# Tuning a minibinder for a DUF5689 domain-containing protein

The target is a DUF5689 domain-containing protein from Nonlabens.

Target sequence: MKNKLLKNTVYSLLALFLFSVASCDGDDDLPSGPSIVVNSFCYGPDAASSFFSVEAYNNRVVESGVNIYNTKAIIVDNGITEVNGELTGVGILVSVDLFGNRNQNFQSGNYIIGDTELVGDVVVSYFIDYDSSLMNNTGIIIESGNVMVTPYSSGYAIEIDGIDANGDRFHGIYLGEVSELN

Starting binder: SMPTFDENLAMLQEYLGEEGGALVMMEIMREFHSENPGAMDDPDYDERLTAFAAERAEEIRAALDAQ

Modelled complex:
């Protein structure tokens, strides 16, 4: 493989590749530019809390309106597992409702976080203390930002970067398989 | 014929590894959507994204192959 690089655009993209660092932002900023750690999410005040995402699941895509197609994805930490089609346990759960324009799971694209359910929208909440034994779990809504979806191997890359209802940044990338719940 | 999105992704992953190729493709997508707000509503969105990604991926491939 040749290691020669073209000028600014290629250097910028390759620099992102070379600086994969596990980091949640605190008051002591590291060098500018993205610090991207896959399968890790940062949340809470100053984005100082974190968790590792270990599995993701989805419903089968459904038509939610005229030419609007919904895929609900659920990303979990190691406290939650699937048993007989149900998510069980106690842990962190991220709910991602994508709205695309094609009848396919996880249409690639950039989705705008909000509370509307039109093509190109996504509705996101997360639960720090999800407990499958409870009838009701209280989540934290992400009010603004983006979700980006692209294929990755036999699964997906799902990046979330937004501001939650407490004004705290929630961000991370899940890379992995996504298993359909029946 | 123009390579598919998946073919361009696979090519980037061949040069940069599975993770690195995916991250670079996400940056390409971010650039596309920055220049084309609301593009996901267009009926030709997939074709437009694929063409943009093919152009950027070819630029990267050519740079990596050049000395």
């Amino acid at each position: 493989m040749k290691n020669k690089l073209l000028k600014n655009t290629v250097y910028s993209l390759l620099a992102l590749f070379l600086f994969s660092v596990a980091s949640c932002d605190g008051d002591d900023d590291l060098p500018s530019g993205p610090s991207i750690v896959v399968n890790s999410f940062c949340y809470g005040p100053d984005a100082a809390s974190s968790f590792f995402s270990v599995e993701a699941y989805n419903n089968r895509v459904v038509e939610s309106g005229v030419n609007i197609y919904n895929t609900k994805a659920i990303i979990v930490d190691n406290g939650i597992t699937e048993v007989n089609g149900e998510l069980t346990g106690v842990g962190i759960l991220v709910s991602v409702d994508l709205f695309g324009n094609r009848n396919q799971n996880f249409q690639s694209g950039n989705y705008i976080i909000g509370d509307t359910e039109l093509v190109g929208d996504v509705v996101v909440s997360y639960f720090i203390d999800y407990d499958s034994s409870l009838m009701n779990n209280t989540g934290i809504i992400i009010e603004s930002g983006n979700v980006m979806v692209t294929p990755y191997s036999s699964g997906y890359a799902i990046e979330i970067d937004g501001i939650d209802a407490n004004g705290d940044r929630f961000h991370g990338i899940y890379l992995g398989e996504v298993s359909e719940l029946n | 014929s123009m390579p598919t999105f998946d073919e361009n992704l696979a090519m980037l992953q061949e040069y940069l590894g599975e993770e690195g190729g995916a991250l670079v493709m996400m940056e390409i997508m971010r650039e596309f959507h920055s220049e084309n707000p609301g593009a996901m509503d267009d009926p030709d969105y997939d074709e437009r994204l694929t063409a943009f990604a093919a152009e950027r991926a070819e630029e990267i491939r050519a740079a990596l192959d050049a000395q």

Every structure here is predicted, and every verdict on binding is computed from those models rather than measured.

## 1. A66E

Binder A66, near the end of helix 3, has no lasting contact with the target. The candidate scores about level with the start, which remains the working design. Glutamate finds no partner either, so its charge probably lies too far away to matter.

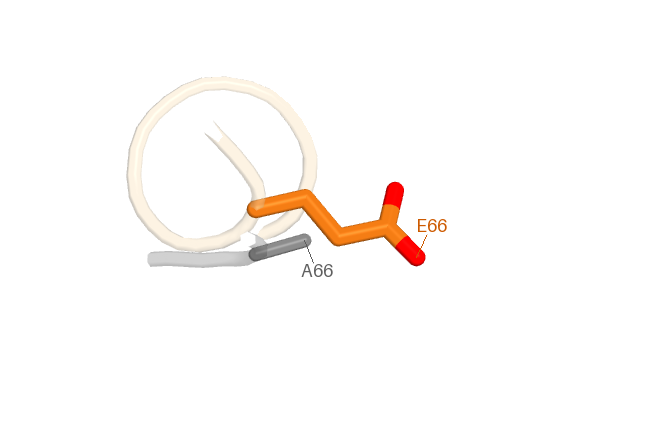
A66E, with the old binder overlaid on the new pose, the old side chain gray and the new one orange; target residues, blue elsewhere, are too distant to draw. Throughout, dashed lines are the polar contacts of just the one model drawn; the text counts only contacts that most of the models share.

## 2. F5L

In binder helix 1, F5 rests against target P151. With leucine, the design is expected to be a stronger binder, and F5L is carried forward. L5 only grazes target S108, but binder D6 now meets target P151, while binder H33 and Y45 hydrogen-bond to the target backbone at N110 and S108, respectively. Although binder M26 loses target T150, removing the rigid ring may let the surrounding surface settle more closely.

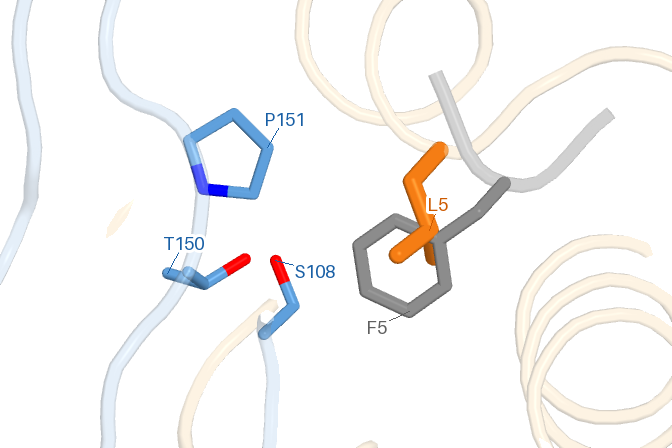
F5L beside target S108, T150 and P151.

## 3. D41A

Binder D41, in the loop between helices 2 and 3, brushes target V119. Alanine scores above the working design and is kept. A41 makes only glancing contact with target N101 and V119, and binder L23 gains a contact with target L16. One plausible benefit is the removal of a charge from beside a nonpolar valine.

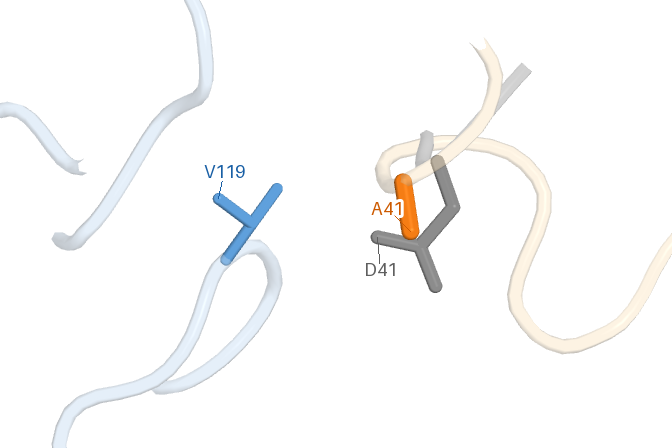
D41A beside target V119.

## 4. A41F

Binder A41, lightly touching target N101 and V119, now becomes phenylalanine. This candidate is expected to be a far weaker binder, so alanine stays. F41 does press against target V119, and some contacts form elsewhere, but binder D6 and L9 leave target P151, and binder E18 loses its hydrogen bond to target S153. Making room for the ring may strain the rest of the interface.

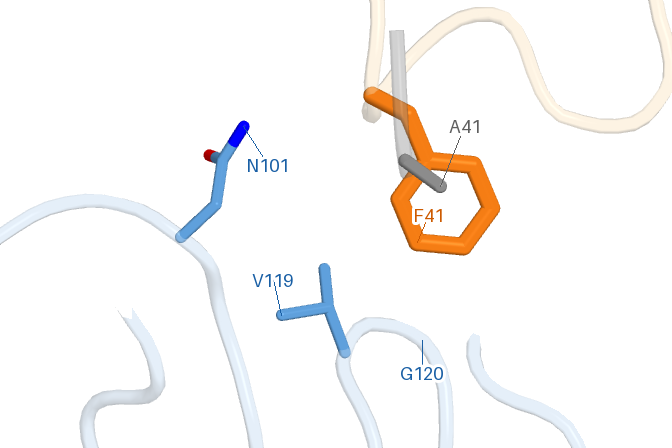
A41F with target N101, V119 and G120.

## 5. I28T

I28 lies in binder helix 2 and makes no consistent target contact. Threonine scores below the working design and is dropped. T28 also lacks a target partner, and binder L23 separates from target L16. The cost is probably indirect: a smaller, polar residue with a modest preference for helices may support the binder's fold less well.

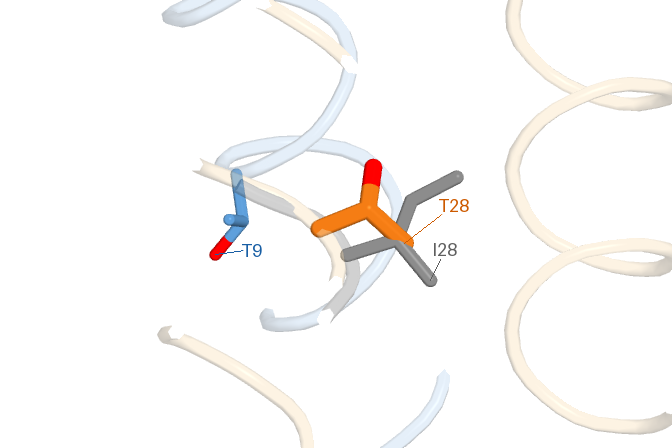
I28T near target T9.

## 6. I60P

In the working design, I60 of binder helix 3 leans on target T9. The proline candidate scores far below it and is set aside. P60 has no stable target contact. Binder E59 picks up target K7, but binder D6 and L23 lose target P151 and L16, respectively. Proline lacks the backbone NH needed for helical hydrogen bonding, so it probably distorts helix 3.

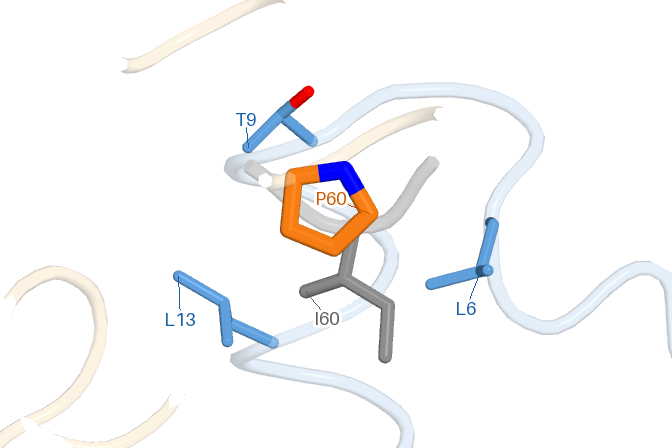
I60P with target L6, T9 and L13.

## 7. E59R

This mutation reverses the charge of binder E59, a helix 3 residue with no regular target partner. Predicted binding is essentially unchanged, and the working design keeps glutamate. R59 does not engage the target either. The contact between binder L23 and target L16 disappears again, this time without a penalty, which suggests that it contributes little.

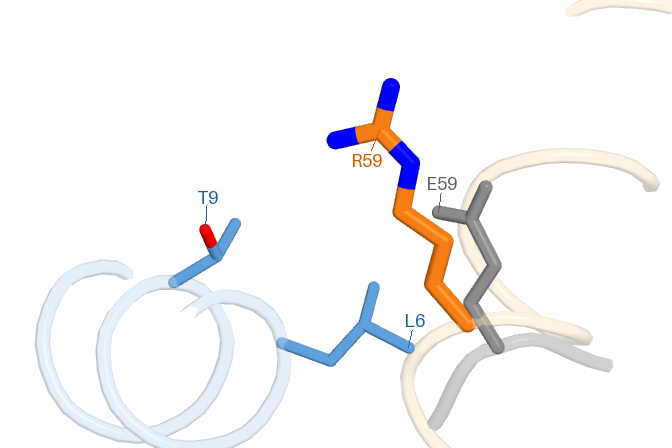
E59R near target L6 and T9.

## 8. M29V

From binder helix 2, M29 reaches target S108, G109, M148 and T150. Valine is expected to make a stronger binder, and M29V joins F5L + D41A in the working design. V29 keeps all those partners except target S108, and the binder shifts on the target. Binder L49 takes over target S108, binder R30 meets target M148, and binder M40 trades target Q107 for V119. A compact nonpolar side chain may allow a snugger fit on these target strands.

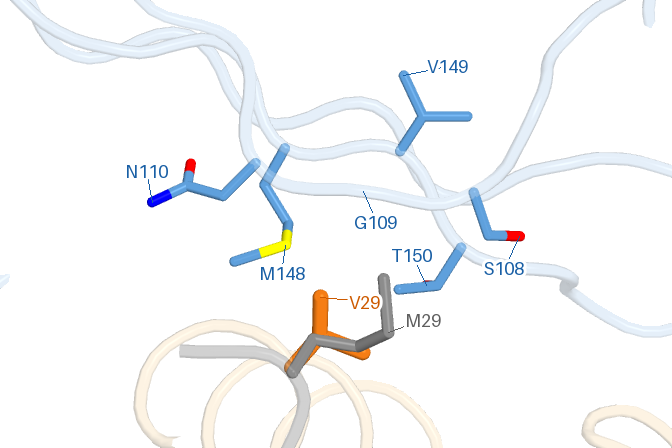
M29V among target S108, G109, N110, M148, V149 and T150.

## 9. L5T

In the current pose, binder L5 lies against target P151. Changing it to threonine gives a candidate that scores below the working design, so leucine remains. T5 still touches target P151, but its binder neighbour D6 no longer does. Taken with F5L, this suggests that leucine strikes a balance near the proline ring, being less bulky than phenylalanine yet more hydrophobic than threonine.

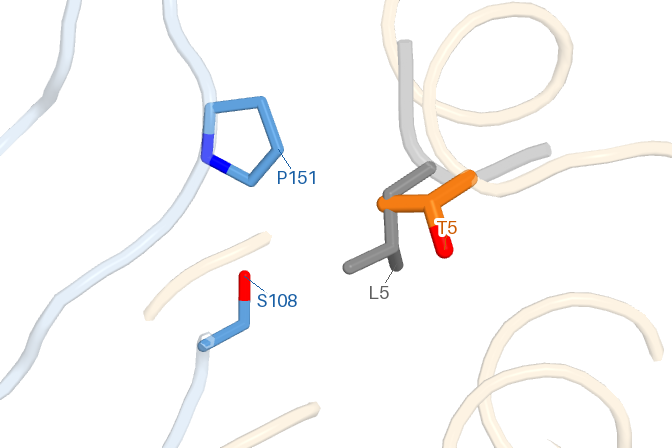
L5T beside target S108 and P151.

## 10. M40S

Binder loop residue M40 nestles against target G109, Y111, V119 and G120, while its backbone hydrogen-bonds to target N101. With serine, the design is expected to be a much weaker binder, and the mutation is discarded. The prediction no longer places the binder reliably, so no new contacts can be assigned. Serine is probably too short to fill a site that anchors the loop.

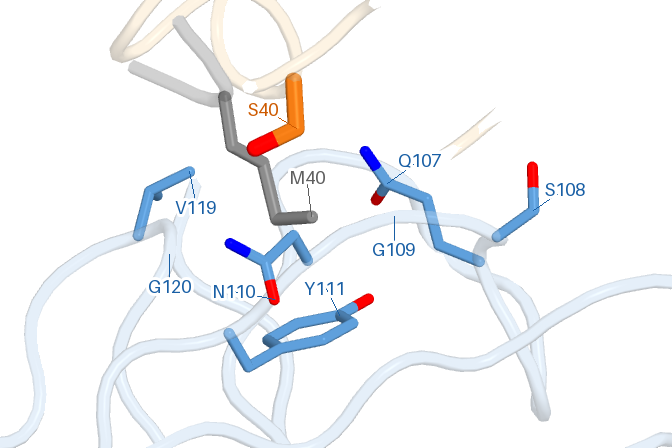
M40S with nearby target residues, including G109, Y111, V119 and G120.

## 11. I60V

I60 in binder helix 3 now only skims target V10. Valine scores on a par with the working design, which keeps isoleucine. V60 lightly touches target V10 and L14, and binder E19 loses target L175. Since trimming this side chain is tolerated, the earlier proline penalty more likely comes from the backbone than from lost packing.

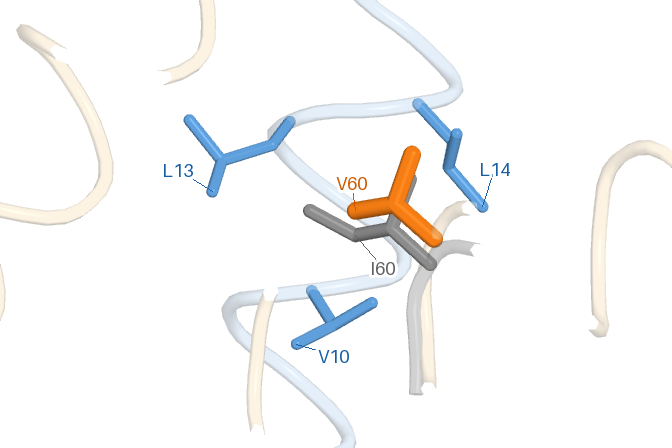
I60V near target V10, L13 and L14.

## 12. V24F

Binder V24, in helix 2, has a marginal contact with target F17. Phenylalanine leaves predicted binding about where it is, so the mutation is not adopted. F24 lies against L13 on the target's hydrophobic helix. The pairing is chemically reasonable, but extra packing here apparently adds little.

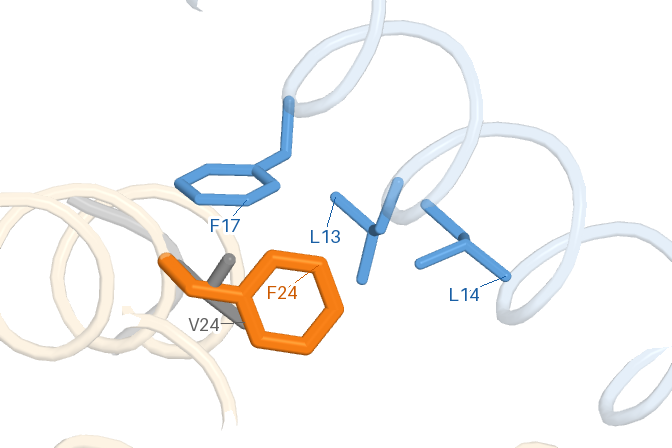
V24F with target L13, L14 and F17.

## 13. D42L

D42, in the binder loop, hydrogen-bonds through its backbone to target N101. The leucine candidate roughly ties with the working design, and aspartate stays. L42 makes the same bond. Because that interaction uses the main chain, it can plausibly survive the exchange of a charged side chain for a nonpolar one.

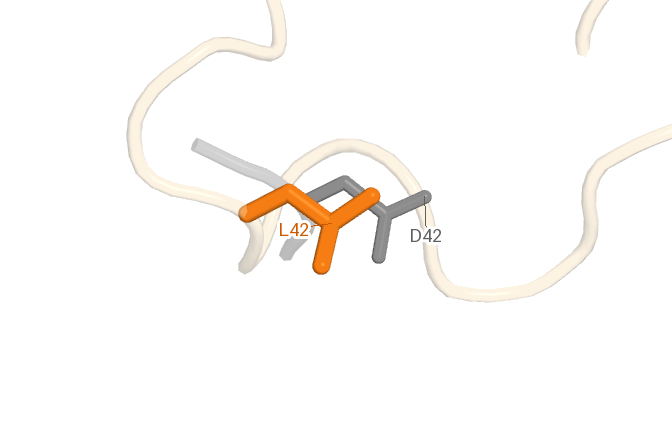
D42L, with no target residue near enough to draw.

## 14. D42E

Binder D42, with its backbone bond to target N101, next becomes the longer acid, glutamate. No clear change in binding is expected, and the working design stands. E42 preserves the bond, while binder E31 gains a contact with target T9. Both mutations at position 42 suggest that backbone placement matters more there than side-chain identity.

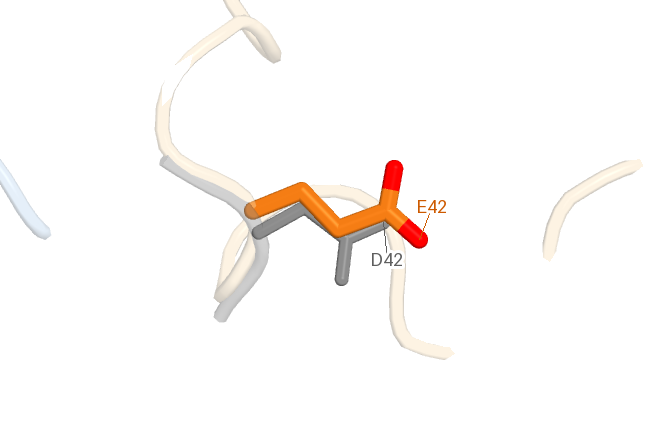
D42E, with no target residue within drawing range.

## 15. V29Y

Binder V29 sits on target G109, M148 and T150. Tyrosine scores far below the working design, so valine is retained. Y29 keeps those partners and adds target S108, and binder M40 gains target Q107 and N110. However, binder L5 and D6 come off target P151, and binder M25 comes off target T150. The large ring probably props the surfaces apart, consistent with valine also outscoring methionine here.

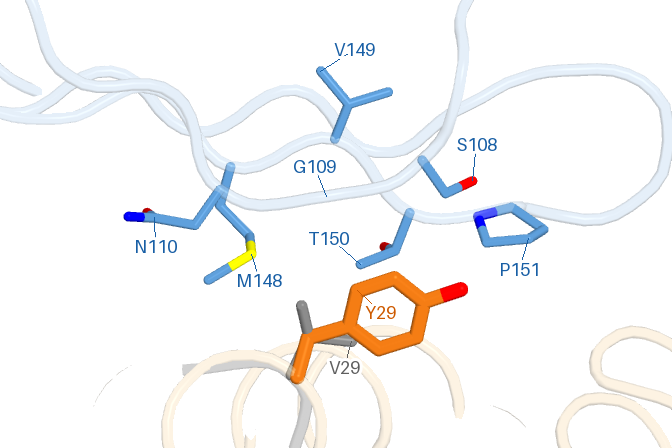
V29Y among target residues including S108, G109, M148, T150 and P151.

## 16. M40W

Tryptophan replaces binder M40, which touches target G109, Y111, V119 and G120 and bonds through its backbone to target N101. The candidate is expected to bind about as well as the working design and is not carried forward. W40 retains all these interactions, adds target Q107 and hydrogen-bonds to the backbone of target N110. The site seems to have room for bulk, though the gains may be offset as binder E18 and E19 lose target S153 and L175, respectively.

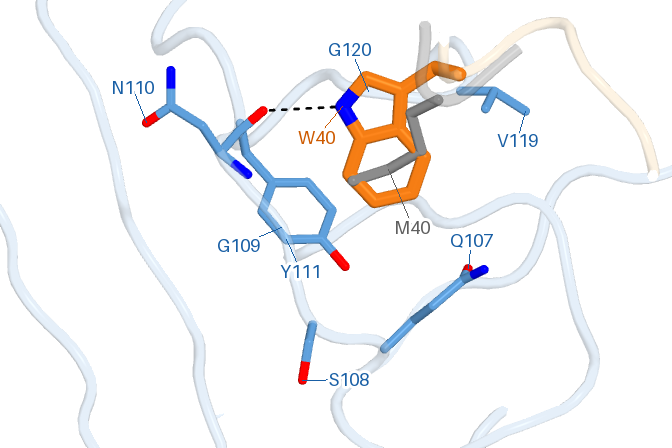
M40W among target residues including Q107, G109, N110, Y111, V119 and G120.

## 17. M40Q

The same binder methionine, lodged by target G109, Y111, V119 and G120, becomes glutamine, which is similar in length but polar. The two versions score alike, and M40 stays. Q40 keeps the backbone bond to target N101 and the packing against target Y111 and V119. It loses both glycine contacts but hydrogen-bonds to target Q107 and Y111, which may compensate. Together with serine and tryptophan, it suggests that reach matters more here than strict hydrophobicity.

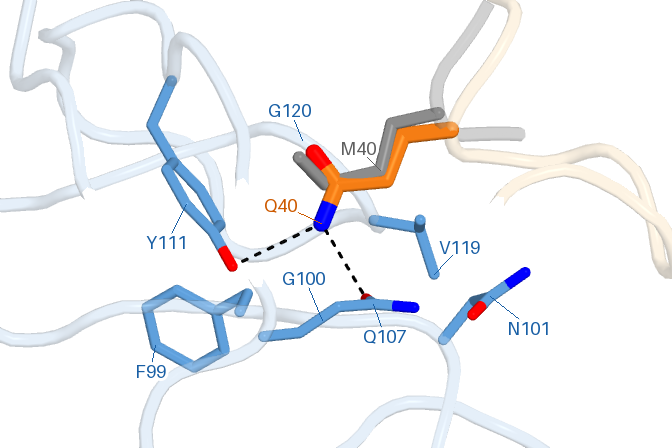
M40Q with target residues including N101, Q107, Y111 and V119.

## 18. R30M

R30, in binder helix 2, lies along target M148 and forms a salt bridge with target E159. The methionine candidate is expected to be a weaker binder, so arginine is kept. M30 contacts target M148 and N110, but an uncharged side chain cannot form the salt bridge. The added packing apparently does not make up for that loss.

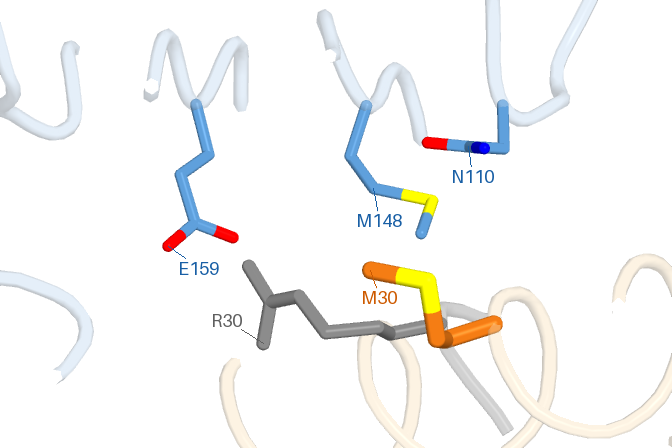
R30M beside target N110, M148 and E159.

## What the predictions favor

The best design overall is candidate 8, which carries F5L + M29V + D41A. It is expected to be a far stronger binder than the start, and its interface is predicted with confidence.

Final binder: SMPTLDENLAMLQEYLGEEGGALVMMEIVREFHSENPGAMADPDYDERLTAFAAERAEEIRAALDAQ

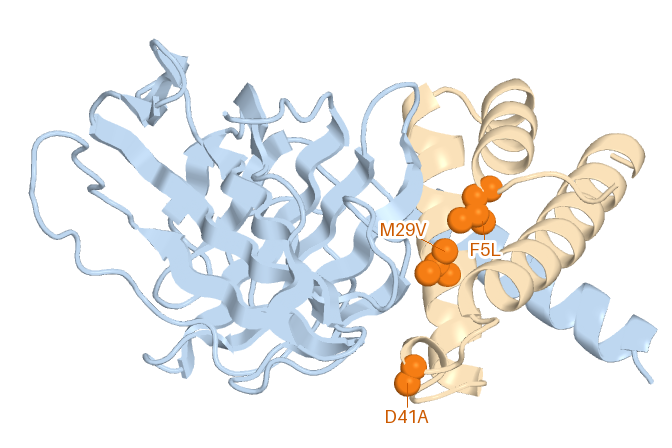
The final complex, with the target pale blue, the binder pale orange and the side chains that differ from the start as orange spheres.

The predictions favor well-fitted nonpolar packing across target M148, T150, P151 and Y152, supplied by binder L5, L9, A22, M25, M26 and V29. Among the residues tried, compact valine does best at binder position 29 and medium-sized leucine at position 5. Beside this patch, binder position 30 favors arginine, which can both lie on target M148 and pair with target E159.

The binder loop appears to provide another anchor. Its position 40 needs a side chain long enough to reach target Y111 and V119, whether methionine, glutamine or tryptophan. Binder position 41 favors small, uncharged alanine, while position 42 contributes through its backbone and tolerates change. Binder H33 and Y45 hydrogen-bond to the target backbone, and binder D46 forms a salt bridge with target R102, although no mutation tests these three directly.

In the binder, the models disfavor aromatic bulk at 29 and 41, a short side chain at 40, loss of the charge at 30, and threonine at 5. They also disfavor threonine at 28 and proline at 60, so even positions with little target contact are best filled by residues that support the helices.